Mutations in a minibinder against a GNAT family N-acetyltransferase

The starting design is a 67-residue minibinder that lays two helices against a GNAT family N-acetyltransferase from Actinomycetes. All structures here, and every gain, loss or neutral effect, are computational estimates rather than measurements.

Target: MLFRSLRYSDPVVRALEDELQQEYIERYGDPDDAPVEPDEFAPPEGQFLVGFLGNEPVATGGFRRHGERVAEIKRMYVPHDHRGGGHARRMLIELENRAAAVGYERIVLETGLKQPEAIALYTSSGYSPTAPFGHHAHNPYSRYFTKTLAVDESVDGHQPDPDPADGDHAGGDGADSESDERELL

Starting design: SEKEELFEIYIQMLEALFEYFLEEIEEAKEENDGKISEEEFEELIENFINNQKIFKKMYLDAYKELQ

Computed backbone of the complex, before any changes:
């Protein structure tokens, strides 16, 4: 698999995102989606990747800054006809390696109970449950995971903490939607 | 019902986890001429068991929230 870093606005990325959104909506309806600004995946703080076999895109995913030395992975997608081939895990590993290369020490991500393939990917890839964050933090179906990246612990002499990156742990808002990060793996 | 849906989700999570376990075994064999060491196999099994415990906790926590 060959990985290319592309702008989130790139036509190849937009076509794949449209596929994700169409299939997600067919499966789950159109619940409230967390906003994603195109520049959030831009270097140096982020990247958006497309994985190719030849000229065929077979995986997408991106990371963005979530906090000090913490990156959030978002928009994981494997096209329907390419699922079950290990492409999601290969994309996840590449995102982790690239996040580490730019200085991140930890990954966080959101997924959902209704996306069992995603939960199985992250747990089988060494992720552990963590505290809720972000737009869907009060959604009871959302699940949150973290992984410490392999870094030299002598870099700053302190252990990185799970971030308090937004502290909106407020329960009980009116958004009882079952939406979470849109991903299909 | 929500409880029936939650049970189906739990079953789907276990099925997906098992599929990833089989993929890890096949990837390990491809890297070693179709062979897997006892140490590597034991590590994959231990990870699989630990991930099942994580899924059990997630299911039970979600089930309690339906109460």
């Amino acid at each position: 698999m060959l990985f290319r870093s592309l702008r989130y606005s790139d036509p190849v990325v937009r076509a794949l995102e449209d596929e994700l959104q169409q299939e997600y909506i067919e499966r789950y309806g159109d619940p409230d989606d967390a906003p994603v600004e195109p520049d959030e995946f831009a270097p140096p703080e982020g990247q958006f990747l497309v994985g190719f076999l030849g000229n065929e895109p077979v995986a997408t995913g991106g990371f963005r800054r979530h906090g000090e030395r913490v990156a959030e992975i978002k928009r994981m997608y494997v096209p329907h006809d390419h699922r079950g081939g290990g492409h999601a895990r290969r994309m996840l590993i590449e995102l982790e390696n690239r996040a580490a290369a730019v200085g991140y020490e930890r990954i966080v991500l959101e997924t959902g109970l209704k996306q069992p393939e995603a939960i199985a990917l992250y747990t089988s890839s060494g992720y552990s449950p963590t505290a809720p964050f972000g737009h869907h933090a009060h959604n009871p179906y959302s699940r949150y995971f973290t992984k410490t990246l392999a870094v030299d612990e002598s870099v700053d002499g302190h252990q990185p903490d799970p971030d308090p990156a937004d502290g909106d742990h407020a329960g009980g808002d009116g958004a009882d939607s079952e939406s979470d990060e849109r991903e299909l793996l | 019902s929500e409880k029936e849906e939650l049970f189906e989700i739990y079953i789907q999570m276990l099925e997906a986890l098992f599929e990833y376990f089989l993929e890890e075994i096949e990837e390990a064999k491809e890297e070693n001429d179709g062979k897997i060491s006892e140490e590597e196999f034991e590590e994959l099994i231990e990870n699989f068991i630990n991930n099942q415990k994580i899924f059990k906790k997630m299911y039970l926590d979600a089930y309690k929230e339906l109460q």

Along the binder's first helix, E5 forms a salt bridge with target K114, I9 rests on target L113 and K114, Q12 meets target P116, and M13 covers target P116 and I119. Y20 lies against target R89, A120, L121 and S124, while E2 sits near the like-charged target E178. On the second helix, N51 hydrogen-bonds to the backbone of target T123, I54 meets target P129, F55 covers target I119, A120 and T123, and M58 reaches target I119 and F145. Each variant is a mutation of the current lead, the best design so far, and is compared with it.

1. N51I replaces the second-helix asparagine that leans on target T123 and hydrogen-bonds to its backbone. Predicted binding is much weaker, and the starting design remains the lead. The variant cannot be placed on the target with confidence. Isoleucine has no side-chain donor or acceptor, so the likely cost is the hydrogen bond, perhaps compounded by a branched shape that fits poorly.

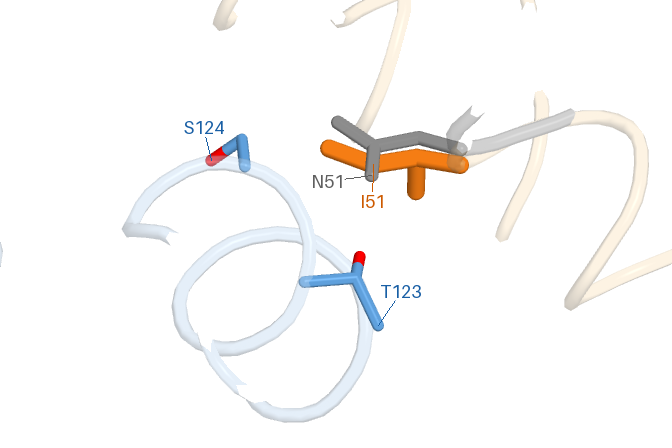
N51I near target T123 and S124, with the variant laid onto the earlier design's pose and, as in all close-ups, the old side chain gray, the new one orange and target residues blue. Only one of the repeated predictions is pictured each time, with dashes for its possible hydrogen bonds; some don't hold up in repeat predictions, and the text doesn't count them.

2. L6E puts a carboxylate on the first helix where leucine only grazes target L113. The variant scores below the current lead and is dropped. E6 makes no consistent contact, although binder A62 now meets target L113 and binder L66 meets target Y141. A charge may be a poor neighbor for the nonpolar L113, or the leucine may help support the binder's own helices.

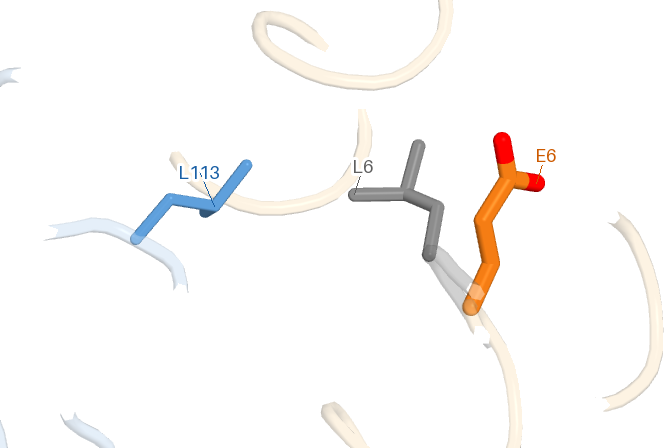
L6E shown with target L113.

3. M58W enlarges the second-helix residue that lies against target I119 and F145. The mutation is predicted to destabilize the complex severely and is not kept. No reliable binding arrangement emerges. Methionine can bend to follow a surface, and the broad, rigid indole probably finds too little room here.

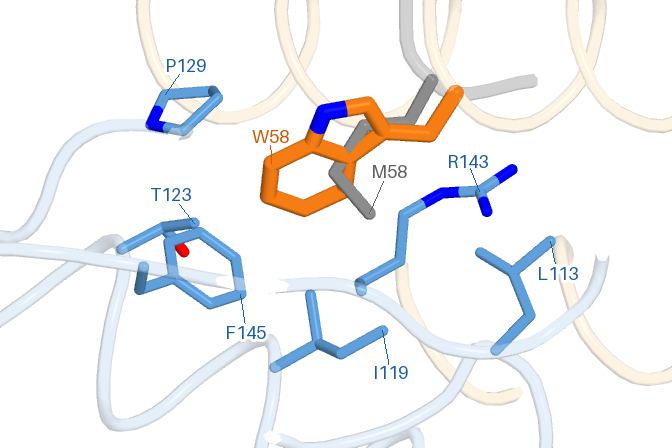
M58W amid target L113, I119, T123, P129, R143 and F145.

4. E27D shortens a first-helix acid that only brushes target R89. The change is computed to be neutral, so the lead keeps E27. The aspartate has no lasting contact with the target, and giving up such a marginal interaction apparently costs little.

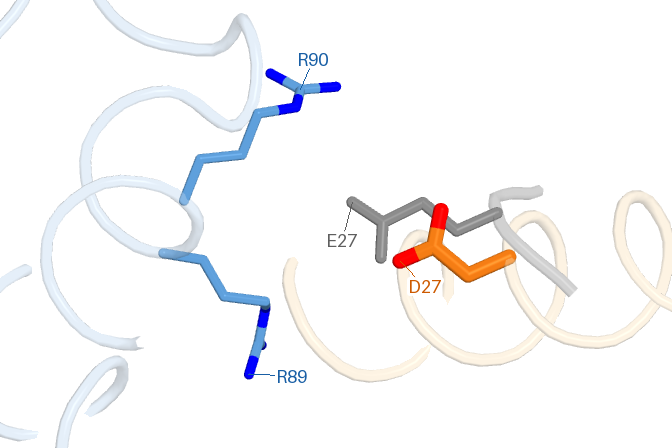
E27D with target R89 and R90.

5. Y20F removes the hydroxyl from the first-helix tyrosine that spans target R89, A120, L121 and S124. This variant is inferior by the score and is set aside. Phenylalanine retains target A120 and L121 but loses R89 and S124. The ring seems sufficient for the nonpolar part of the patch, while the hydroxyl extends the side chain toward its polar edge.

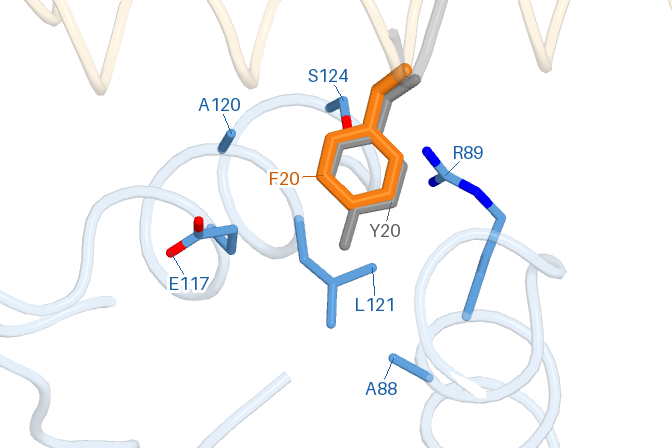
Y20F among target A88, R89, E117, A120, L121 and S124.

6. E65Q neutralizes a glutamate near the end of the second helix, in light contact with target P140 and R143. It scores level with the current lead, which stays as it is. Glutamine still skims target P140 but no longer R143, suggesting that the charge at this outlying position contributes little.

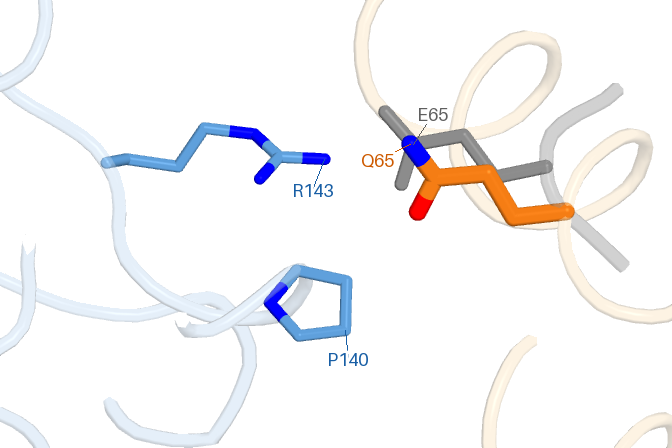
E65Q beside target P140 and R143.

7. L17I changes the branching of a first-helix side chain that lightly touches target A120, T123 and S124. Predicted binding is weaker, and L17 is retained. Isoleucine settles against target A120, so the contacts alone do not explain the loss. Branching next to the backbone is less suited to a helix and may disturb the binder's own packing.

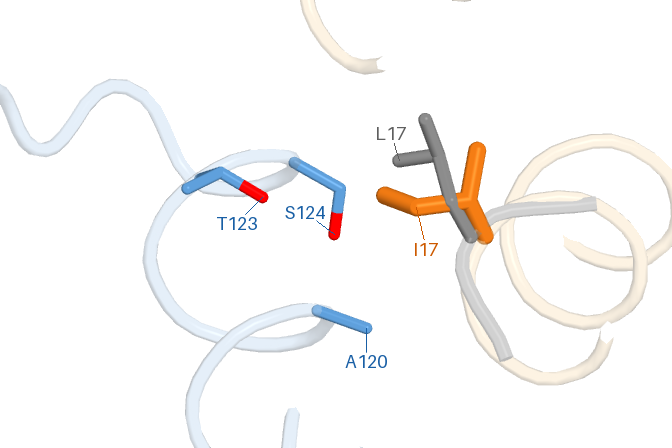
L17I facing target A120, T123 and S124.

8. E24D removes a methylene from a first-helix glutamate that has only glancing contact with target R89 and S124. The variant scores far above the starting design and becomes the current lead. D24 forms a salt bridge with target R89. The charge is unchanged, so geometry is the likely reason: the shorter, less flexible side chain appears to hold its carboxylate where the arginine can pair with it.

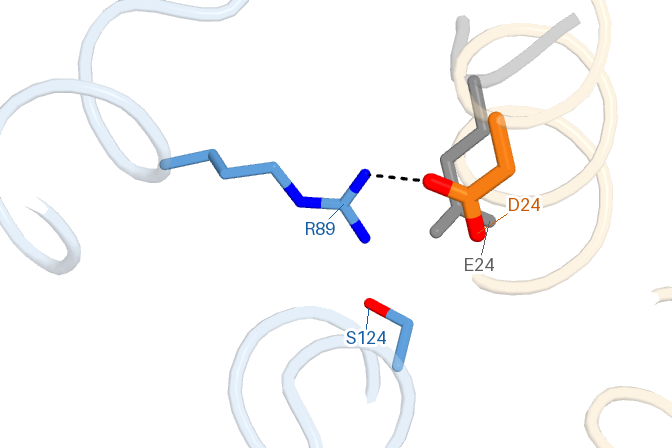
E24D with target R89 and S124.

9. Y20Q, made in the lead that now carries D24, puts a flexible amide in place of the ring lying across target R89, A120, L121 and S124. It is computed to be strongly unfavorable and is discarded. Glutamine keeps only target A120 and L121. Binder A16 gains contact with target P116, while binder M13 loses target I119. The larger penalty than with phenylalanine suggests that the aromatic surface matters as well as the hydroxyl, perhaps by helping to seat the helix.

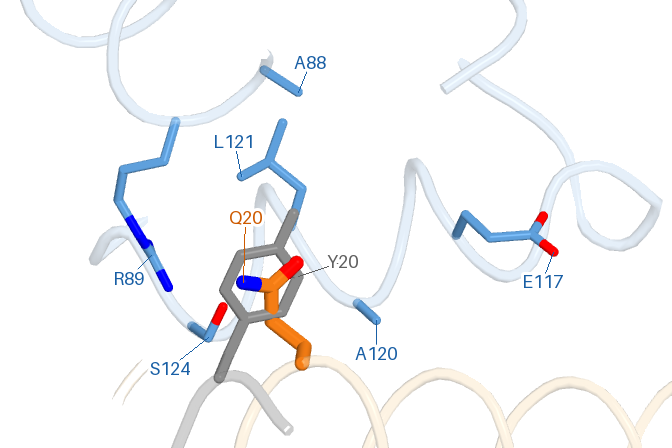
Y20Q surrounded by target A88, R89, E117, A120, L121 and S124.

10. A62E places a long acid on the second helix, where alanine is just within reach of target L113 and R143. The variant scores below the current lead, so A62 stays. Glutamate does lie against target L113 and form a salt bridge with target R143, and these contacts do not account for the result. One possibility is that stripping water from a carboxylate beside a leucine costs more than the ion pair returns.

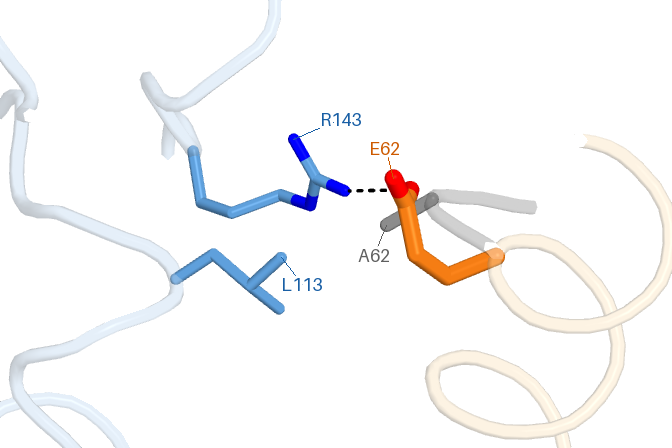
A62E near target L113 and R143.

11. Q12E adds a negative charge to the first-helix residue that rests on target P116. Predicted binding is essentially unchanged, and the lead keeps Q12. Glutamate preserves the proline contact, as its similar shape would suggest. It also lies near the like-charged target E117, a repulsion that seems to be tolerated.

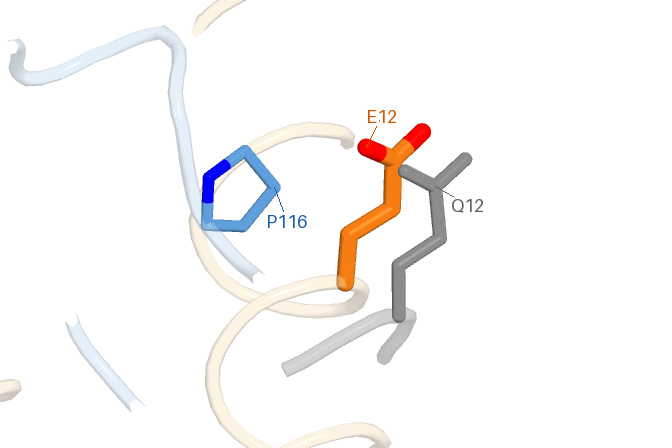
Q12E next to target P116.

12. Y20S leaves a small hydroxyl-bearing side chain where tyrosine covers target R89, A120, L121 and S124. The variant is far inferior by the score and is abandoned. Its position on the target becomes uncertain. Serine's hydroxyl sits too near the backbone to stand in for tyrosine's, and together with the phenylalanine and glutamine results this points to a need for both the ring and its polar tip.

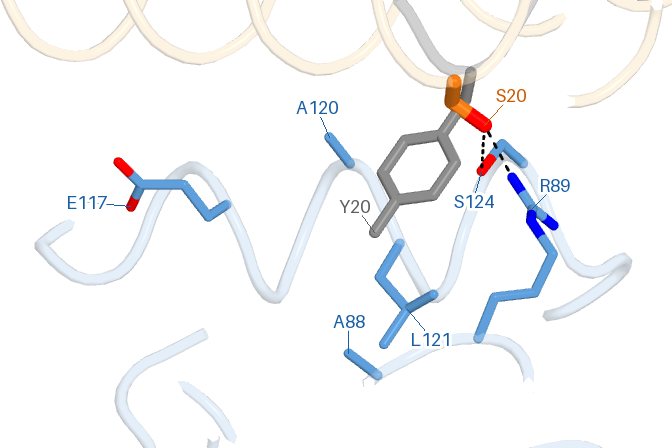
Y20S with target A88, R89, E117, A120, L121 and S124.

13. D24N turns the aspartate that is paired with target R89 into a neutral amide of similar size. The mutation is predicted to destabilize the complex, and D24 remains. Asparagine hydrogen-bonds to target R89, binder E27 takes up a salt bridge with that arginine, and binder A16 loses contact with target E117. With shape nearly constant, the charge at position 24 is the likely missing ingredient, and E27 does not make up for it.

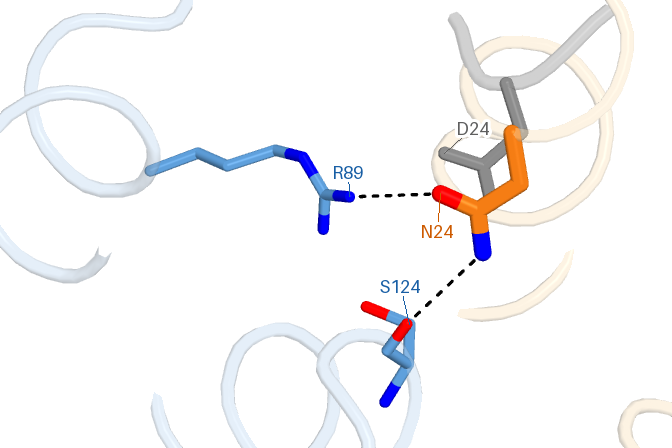
D24N alongside target R89 and S124.

14. M13F introduces an aromatic ring on the first helix, where methionine covers target P116 and I119. Predicted binding is stronger, and this variant, carrying F13 and D24, becomes the current lead. Phenylalanine lies against target I119 and A120. Elsewhere, binder E23 gains a salt bridge with target R89, binder F55 gains contact with target L113, and binder M58 gives up target I119. The ring probably fills this nonpolar stretch of target helix more fully, though the accompanying shifts may share in the gain.

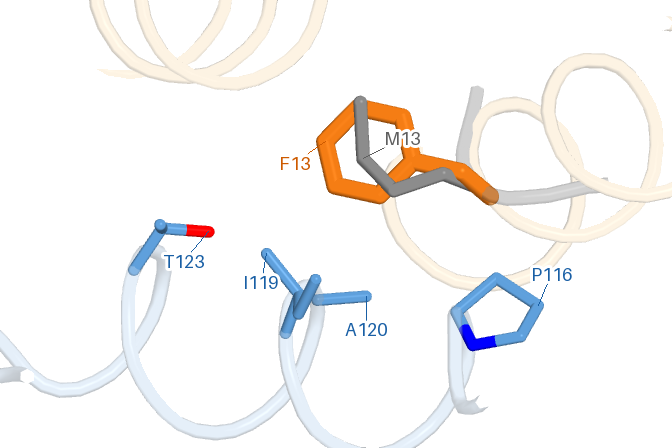
M13F among target P116, I119, A120 and T123.

15. M58I substitutes a shorter, branched side chain for the methionine, which in the current lead touches target P129, R143 and F145. The change is computed to be unfavorable and is not carried forward. Isoleucine retains only target R143. Binder E5 gains packing against target K114, and binder L6 and A62 against target L113, but binder L17 loses target A120 and binder F55 loses target L113. Taken with the earlier tryptophan result, this suggests a site suited to a long, slender, flexible side chain.

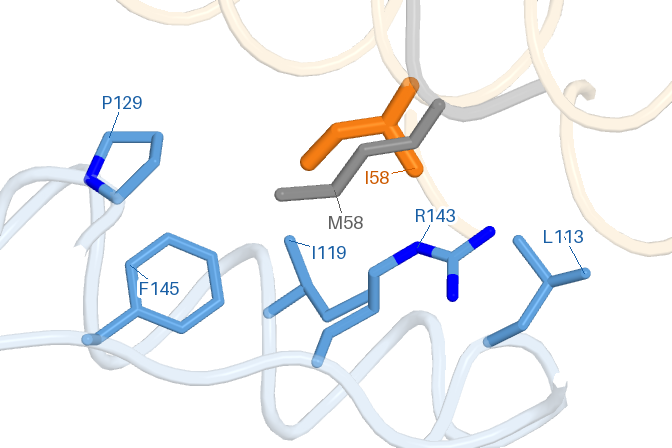
M58I amid target L113, I119, P129, R143 and F145.

16. E27D returns, this time in the lead with F13 and D24, where E27 has no persistent contact with the target. The two designs score about the same, and E27 stays. Aspartate likewise does not engage the target, so the length of this acid appears to matter little.

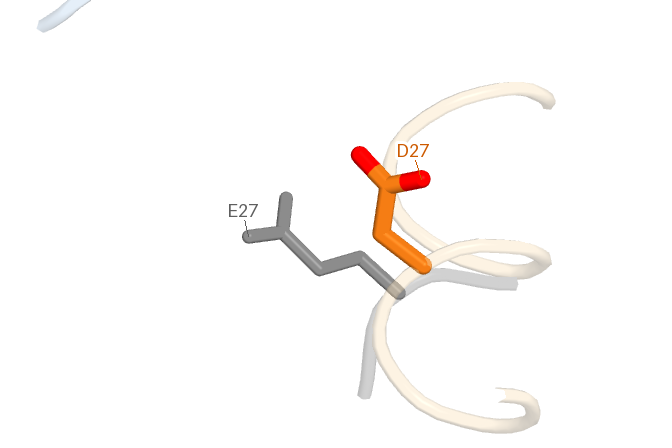
E27D, with no target residue near enough to be drawn.

17. D24S replaces the carboxylate that bridges to target R89 with a small hydroxyl. The variant scores below the current lead and is dropped. As with asparagine, the new residue hydrogen-bonds to target R89 while binder E27 forms a salt bridge with it. Both neutral replacements fall short, and the longer glutamate was also inferior, which implies that position 24 benefits from short length and negative charge together.

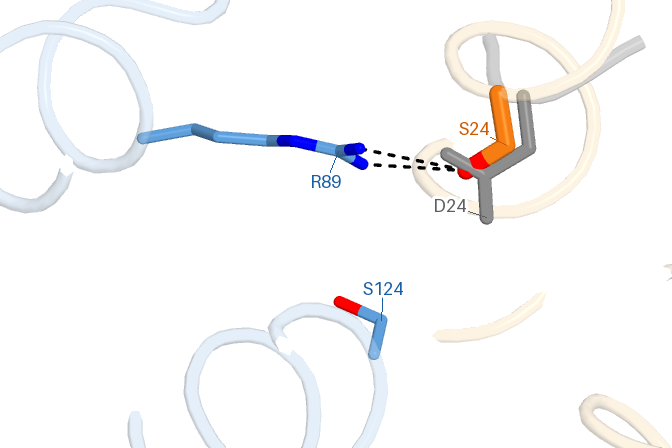
D24S with target R89 and S124.

The best design overall carries E24D and M13F. It scores far above the starting design, and its interface is predicted with confidence.

Final design: SEKEELFEIYIQFLEALFEYFLEDIEEAKEENDGKISEEEFEELIENFINNQKIFKKMYLDAYKELQ

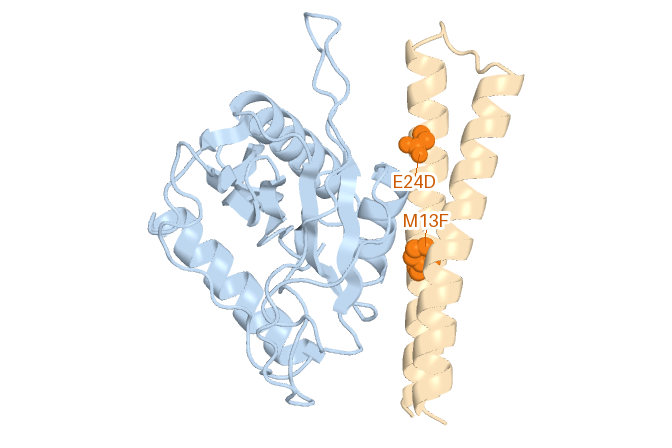
The whole final complex, with the target pale blue, the binder pale orange and the side chains that differ from the start as orange spheres.

The predictions favor a binder that covers the target's helical surface from P116 to S124 with closely fitted, mostly nonpolar side chains. Phenylalanine at binder position 13 suits target I119 and A120, with leucine at 17 beside it and F55 against target L113 and I119. Position 20 favors tyrosine, whose ring and hydroxyl together span target R89, A120, L121 and S124. Position 58 favors flexible methionine against target P129, R143 and F145. Binder I9, Q12, A16 and I54 complete the modelled packing, although among these only position 12 was varied, and I9, A16, I54 and F55 are untested.

The favored polar contacts are precisely placed: a short acid at binder position 24 for target R89, and asparagine at 51 for the backbone of target T123. The untested E23 and E5 add modelled salt bridges to target R89 and K114. The conservative changes tried at binder positions 12, 27 and 65 make little predicted difference.

The predictions argue against trimming Y20, neutralizing or lengthening D24, placing isoleucine at 17, 51 or 58, and putting tryptophan at 58. They also disfavor glutamate at 6 or 62, near target L113, even where it gains a salt bridge.